# Substitutions in a nanobody modelled against an acyl carrier protein

The target was an acyl carrier protein from Flavobacteriaceae: MDTLKILDTIKDGLLDSIPNIAKEQIQLEAHLKNDLGIDSLSSMFFLTYLEDHIHGFEVNADTIEARHFNTLQTIYDYVLSELKVNTSVSVH

The starting binder was a 116-residue nanobody: EVQLVESGGGQVETGGSLRLSCQASGSTSGIQLIAWFRQRPGKEREFVATIGMDDGDTTYGSSVKGRFTISRDNAKSTVYLQMNSLKPEDTAVYYCYAGEGWVRSWGQGTQVTVSS

Predicted structure:
């Protein structure tokens, strides 16, 4: 999956998971909690969406920190970082 | 680290009932919600139900609302999914999920099979 499609998939995940937001609100600098209103329930839906729709991505309990999910930009950076780790390990 | 163990799956006829259990162990005090998902053959994972660990608020997927009930015991170590009025379309592997912030755990899954 190319990097532009990954970003679009992340945006679609936020739209699918957080009620009452519009795609225009989902800018790179948008804060998930403060600007988009993510909570525990929508976080569950969002993480599940990412793992189901971004091939090779899983949230890694050893690397994940709260700051990775502050904004669309930081989520994108975290997803790309984890995909490189998974690709380097060559799981099959 | 949180470990989740599902139980209660099996075979049942259409119209029947089953009760699934999810027992959480390990570092469980920070869990914010517990949920059930299912995966039907050839389909993506589907949200079934969730219960908030602090407030007890429940949310259900549209395909199960009115037929399934999520609850937890008084000791808050086990979460249940009571499944009534089962249909063949409910045939799936059912997974327990626990969330704490951006950290999550999945159980191994338990098979539910609903025969015609």
């Amino acid at each position: 999956m190319d990097t532009l499609k990954i970003l679009d998939t992340i945006k679609d995940g936020l739209l699918d998971s957080i009620p009452n937001i519009a795609k225009e609100q989902i800018q790179l600098e948008a804060h998930l909690k403060n600007d988009l209103g993510i909570d525990s329930l929508s976080s569950m839906f969002f993480l599940t969406y990412l793992e189901d729709h971004i091939h090779g991505f899983e949230v890694n309990a050893d690397t994940i920190e709260a700051r990775h999910f502050n904004t669309l930009q930081t989520i994108y950076d975290y997803v790309l970082s984890e995909l490189k780790v998974n690709t380097s390990v060559s799981v099959h | 680290e949180v470990q989740l163990v599902e139980s209660g799956g099996g075979q049942v006829e259409t119209g029947g009932s089953l009760r699934l259990s999810c027992q959480a162990s390990g570092s469980t005090s920070g869990i914010q919600l517990i949920a059930w998902f299912r995966q039907r053959p050839g389909k993506e994972r589907e949200f079934v139900a969730t219960i908030g660990m602090d407030d007890g608020d429940t949310t259900y997927g549209s395909s199960v609302k009115g037929r399934f009930t999520i609850s937890r015991d008084n000791a808050k170590s086990t979460v249940y999914l009571q499944m009534n009025s089962l249909k063949p379309e409910d045939t799936a592997v059912y997974y327990c999920y626990a969330g704490e912030g951006w950290v999550r755990s999945w159980g191994q899954g338990t098979q539910v099979t609903v025969s015609s």

The site centred on the target helix running from S40 to D52. In the starting model, binder residues L33, A35, F37, F47 and Y97 surrounded target M44. Binder W102, in the CDR3 loop, lay against target I38, S43, F46, L47, I64 and F69, while binder R45 and R104 formed salt bridges at the helix's acidic end.

All structures were computed, and every effect on binding was judged from a predicted interface rather than measured. Each design was built on and compared with the best so far, called the current lead. Substitutions always refer to the binder, and numbering is sequential along each chain, without an antibody scheme.

## Design 1: T50L

T50, in CDR2, only grazed target L41 and M44. Leucine here was predicted to be harmful. It made fuller contact with target L41 but no longer reached M44, suggesting that its extra bulk fitted poorly.

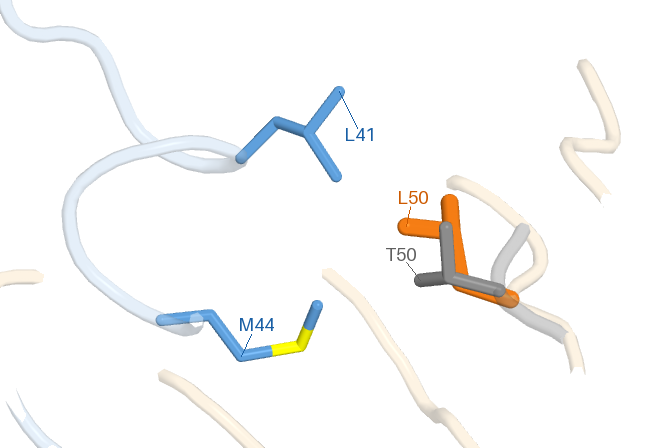
T50L near target L41 and M44, with the old side chain gray, the new one orange and target residues blue. These views use one predicted model apiece and draw its polar contacts as dashes; the text counts only contacts that most of the models share.

## Design 2: L33R/Y97A

L33, in CDR1, rested against target S40 and M44, and Y97, in CDR3, also touched M44. The pair was predicted to be very harmful, and the binder could not be placed reliably. Adding a charge and removing a ring probably disrupted the nonpolar surroundings of target M44, though either substitution could have been responsible.

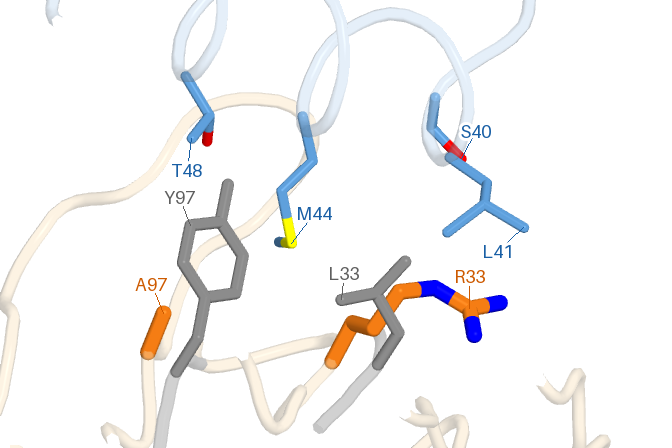
L33R/Y97A with target S40, L41, M44 and T48.

## Design 3: A35F

The methyl group of A35, in CDR1, met target M44. Phenylalanine was predicted to be severely harmful, leaving no trustworthy model of the complex. The ring may have taken up space that the target's methionine needed.

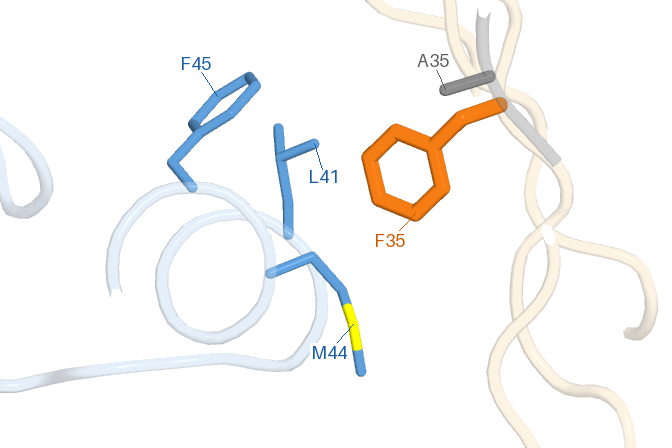
A35F beside target L41, M44 and F45.

## Design 4: L33Y

Tyrosine replaced the leucine lying against target S40 and M44. The predicted effect was harmful. Y33 kept both contacts and hydrogen-bonded to the backbone of target S40, while binder E44 gained a hydrogen bond to target H53. These gains do not explain the result, but a flat ring may have fitted less well than leucine.

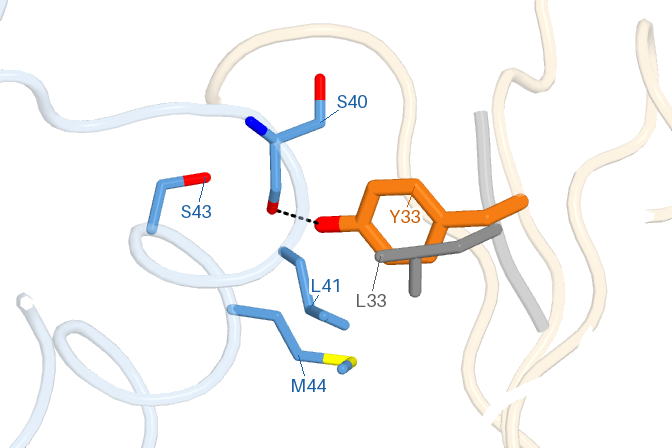
L33Y with target S40, L41, S43 and M44.

## Design 5: R104G

R104, in CDR3, lay along target L47 and E51 and formed a salt bridge with the latter. Cutting it back to glycine was predicted to be harmful. G104 made no lasting contact, although binder W106 now reached target T48. Glycine probably loosened the loop while offering no side chain to replace the lost contacts.

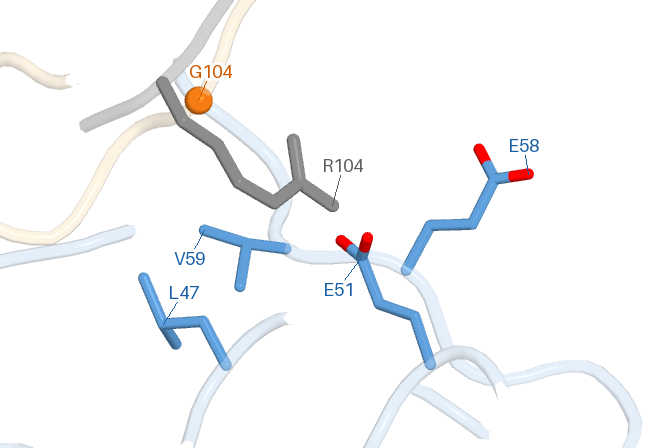
R104G near target L47, E51, E58 and V59.

## Design 6: A35M

A35, which touched target M44, became methionine. This was predicted to be highly harmful, and no dependable binding arrangement emerged. Since a flexible chain fared as poorly as a rigid ring, size was the likely problem.

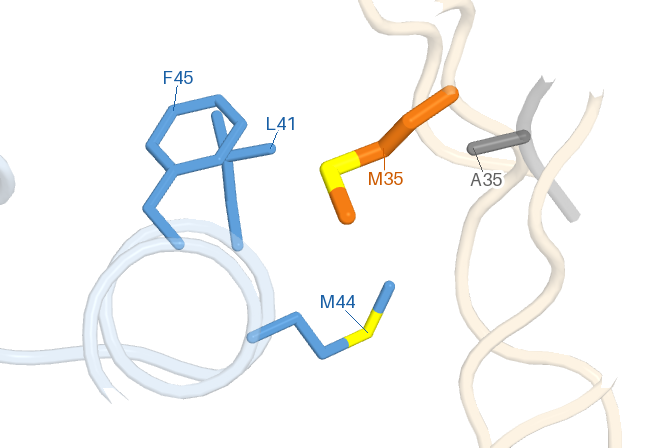
A35M alongside target L41, M44 and F45.

## Design 7: L33G/D57A

L33 contacted target S40 and M44, whereas D57, in CDR2, had no regular partner on the target. Together the substitutions were predicted to be very harmful, and the binder's placement became uncertain. Losing leucine's nonpolar surface seemed the likelier cause, but neither change was tested alone.

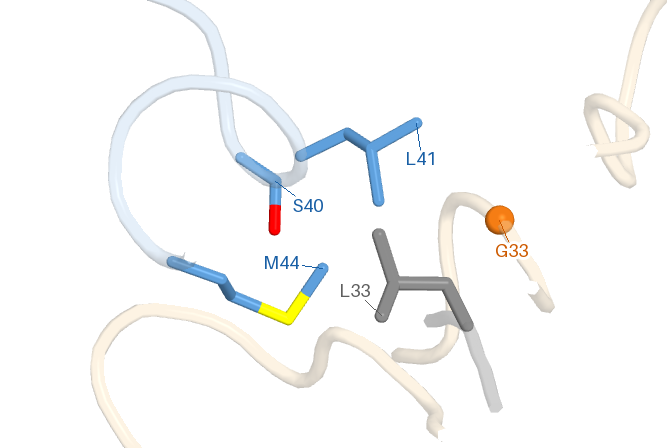
L33G with target S40, L41 and M44.

## Design 8: L33F

Phenylalanine took the place of L33, the neighbour of target S40 and M44. It was predicted to be harmful. Both contacts survived, so they offer no explanation. The parallel with tyrosine suggested that ring shape, more than a hydroxyl group, was the drawback.

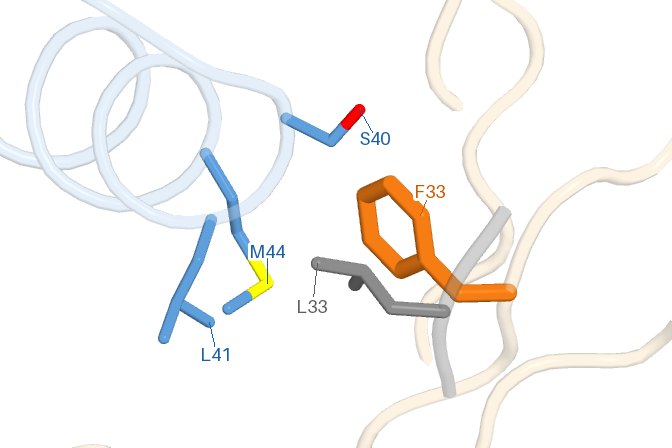
L33F next to target S40, L41 and M44.

## Design 9: R104P

Proline replaced R104, which touched target L47 and paired with target E51. The substitution was predicted to be helpful, and this design became the current lead. P104 settled against target V59, and binder R45 and W106 both gained contact with target T48.

The salt bridge from position 104 was therefore dispensable in the model. Unlike glycine, proline restricts the backbone and offers a nonpolar ring, which may have steadied CDR3 against the target's valine.

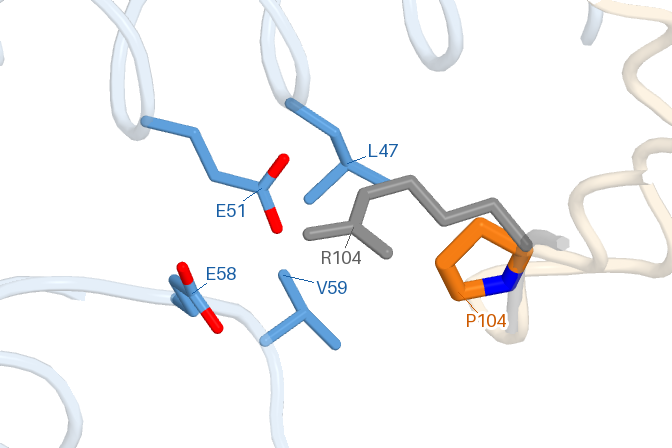
R104P with target L47, E51, E58 and V59.

## Design 10: Q32P

Q32, in CDR1, hydrogen-bonded to target S40. Proline was predicted to be harmless but no improvement, so it was not kept. P32 rested against target S40 without that bond, binder L33 gained target L41, and binder R45 lost target T48. The hydrogen bond apparently mattered little, or the new contacts offset it.

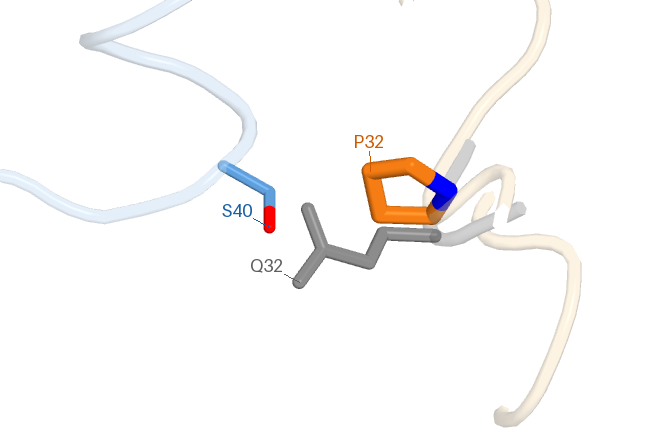
Q32P beside target S40.

## Design 11: Q32D/G99L

Q32 had its hydrogen bond to target S40, while G99, in CDR3, made no consistent contact. The combination was predicted to be helpful, and both substitutions entered the current lead. D32 only brushed target S40, but L99 lay against target S43 and M44. Binder A35 eased away from target M44, and binder R45 from target T48.

Leucine plausibly filled an empty spot beside the helix, although its contribution could not be separated from that of D32.

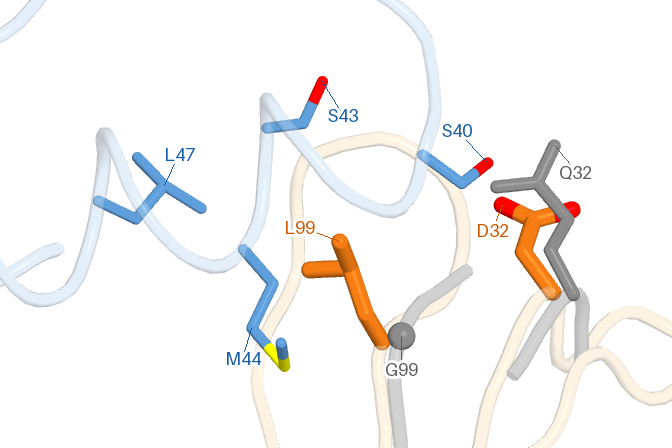
Q32D/G99L with target S40, S43, M44 and L47.

## Design 12: A35I

In the current lead, A35 made only faint contact with target M44. Isoleucine was predicted to be strongly harmful. I35 did reach that methionine, but binder L33 and T50 both lost it. As with the other large residues here, the added bulk probably kept the target from seating properly.

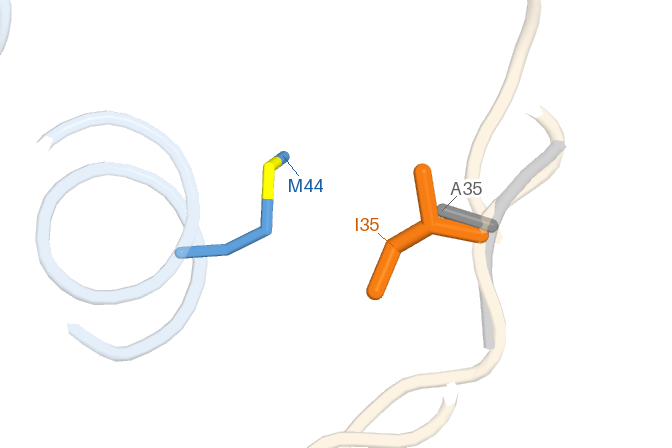
A35I next to target M44.

## Design 13: L33S/L99I

Both leucines touched target M44, with L33 also meeting target S40 and L99 target S43. Replacing them was predicted to be very harmful. S33 only skimmed target M44, and I99 only skimmed target M44 and L47. Binder F47 also lost the methionine, though binder A35 regained it. A smaller polar residue and a differently branched one likely left M44 poorly enclosed, in unknown shares.

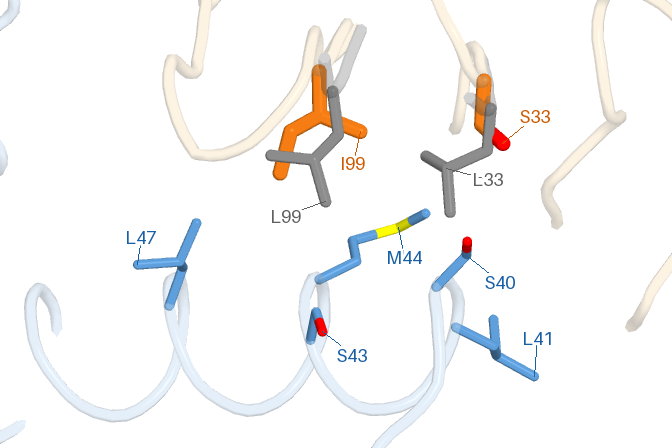
L33S/L99I with target S40, L41, S43, M44 and L47.

## Design 14: Y97K/L99V

Y97 now covered target M44 and T48, and L99 covered target S43 and M44. This pair was predicted to be severely harmful. K97 stayed on target M44 and hydrogen-bonded to target T48, while V99 kept only M44. Binder A35 regained that methionine, but binder W102 lost a contact it had acquired with target L32. A charge near nonpolar surface, a shorter side chain at 99, or both could account for the decline.

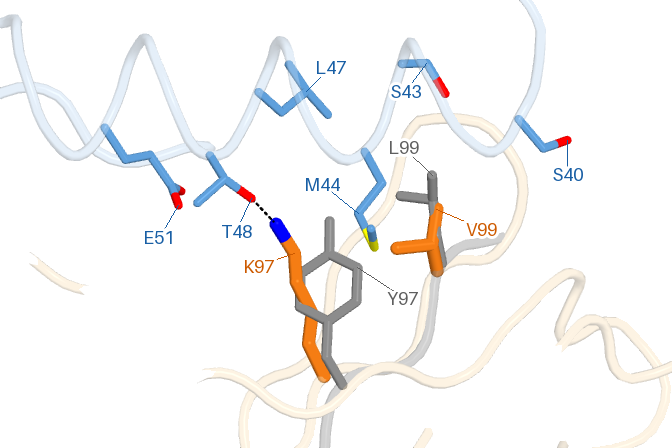
Y97K/L99V among target S40, S43, M44, L47, T48 and E51.

## Design 15: T50S

By this point T50 sat against target M44. Serine was predicted to be harmless, with no gain, and threonine stayed. S50 made only slight contact with target L41. Taken with T50L, this suggested that the position tolerated shrinking better than growing.

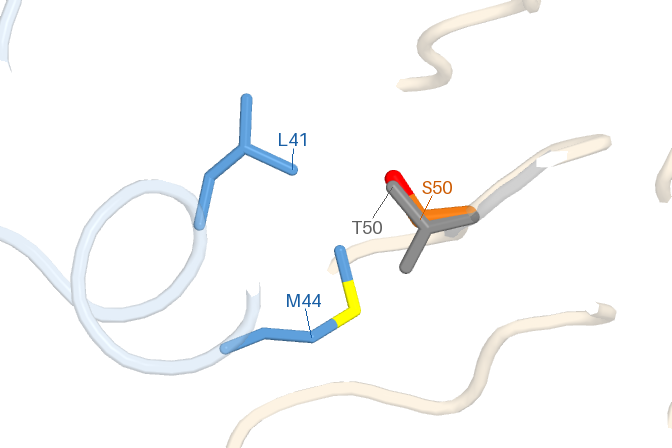
T50S near target L41 and M44.

## Design 16: V103L

V103, in CDR3, just reached target A61 and I64. Lengthening it to leucine was predicted to be helpful, and L103 joined the current lead. It made firmer contact with target A61, and binder W106 gained a hydrogen bond to target E51. The longer nonpolar side chain probably closed a gap against this target loop.

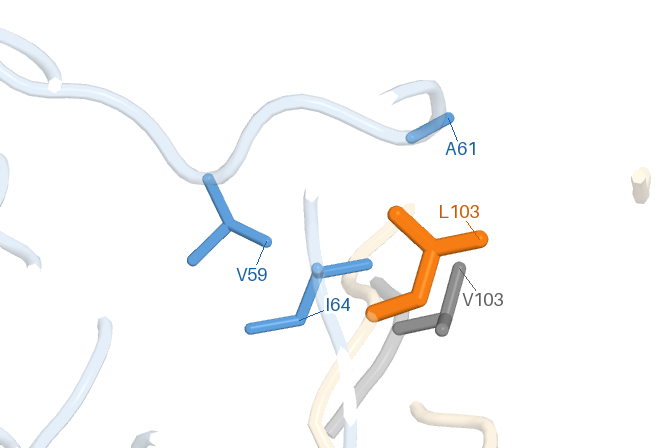
V103L with target V59, A61 and I64.

## Design 17: Y97R/L99A

Y97 and L99 shared target M44, and also touched target T48 and S43, respectively. The predicted effect of changing both was very harmful. R97 kept target M44 and hydrogen-bonded to target T48, and A99 met target S40 and M44. Binder D32 and L33 gained contacts at the start of the target helix, but binder F47 and T50 lost target M44, and binder W102 lost target L32.

As in design 14, a positive charge at 97 and a smaller residue at 99 together seemed to disturb the nonpolar fit.

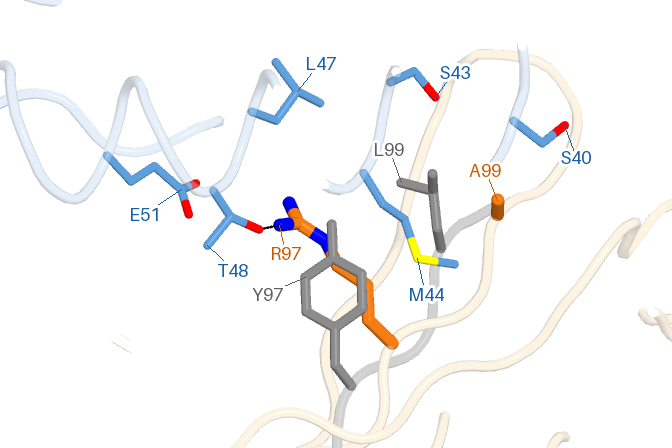
Y97R/L99A among target S40, S43, M44, L47, T48 and E51.

## Design 18: W102F/P104Q

W102 spanned target L32, I38, S43, L47, I64 and F69, while P104 touched target V59. The two substitutions were predicted to be harmful. F102 no longer reached target L32 or I64, and Q104 traded target V59 for target L47 and a hydrogen bond to target E51. Binder W106 lost its own bond to E51, and binder L99 gained target S40. The smaller ring may have underfilled the pocket, or the loop may have loosened without proline.

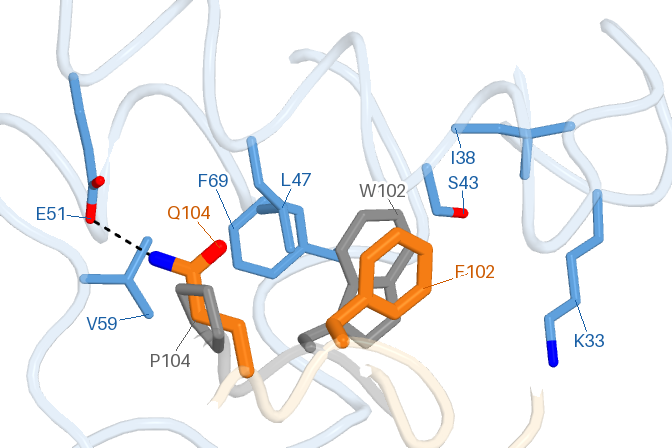
W102F/P104Q with target K33, I38, S43, L47, E51, V59 and F69.

## Design 19: M53S/D57S

Neither M53 nor D57, both in CDR2, made persistent contact with the target. The two serines were predicted to be harmless, and the current lead was retained. They also stayed clear of the target, which probably explains their small effect, although binder T50 lost touch with target M44.

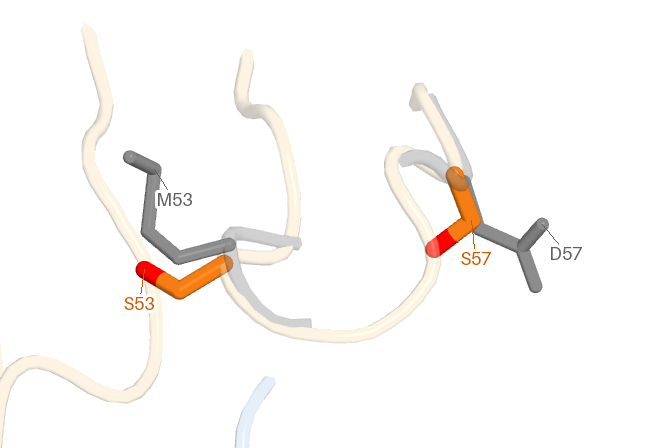
M53S/D57S, with no target residue close enough to be drawn.

## What the target wants from a binder

The best design overall was design 16, carrying Q32D/G99L/V103L/R104P. Its interface was modelled with confidence and predicted to be far better than the starting one.

Its sequence was: EVQLVESGGGQVETGGSLRLSCQASGSTSGIDLIAWFRQRPGKEREFVATIGMDDGDTTYGSSVKGRFTISRDNAKSTVYLQMNSLKPEDTAVYYCYALEGWLPSWGQGTQVTVSS

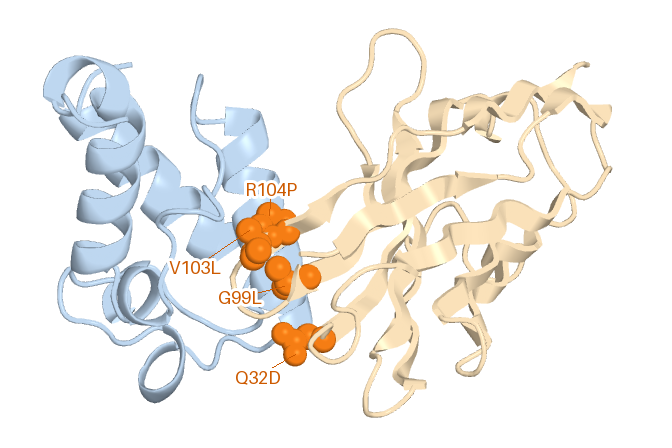
The whole final complex, with the target pale blue, the binder pale orange and side chains that differ from the start as orange spheres.

The predictions favored a close, largely nonpolar enclosure for target M44, built from binder L33, F37, F47, T50, Y97 and L99. Leucine outperformed aromatic rings at binder position 33, and small residues suited positions 35 and 50. Tyrosine at 97 and leucine at 99 appeared preferable, though both were tested only in paired substitutions.

In CDR3, the predictions favored nonpolar side chains with enough reach: leucine at 103 against target A61, proline at 104 against target V59 and, less certainly, tryptophan at 102 in the pocket lined by target L32, I38, L47, I64 and F69. At the acidic end of the helix, binder R45 paired with target E51 and D52, and binder W106 hydrogen-bonded to target E51. Neither was varied, nor were binder F37, F47 or E44, the last of which sat near the like charge of target D52.

The predictions argued against bulk at binder position 35, glycine at 104, and combinations that stripped nonpolar surface from around target M44 or put a charge beside it. Extra hydrogen bonds did not rescue designs that lost that close fit.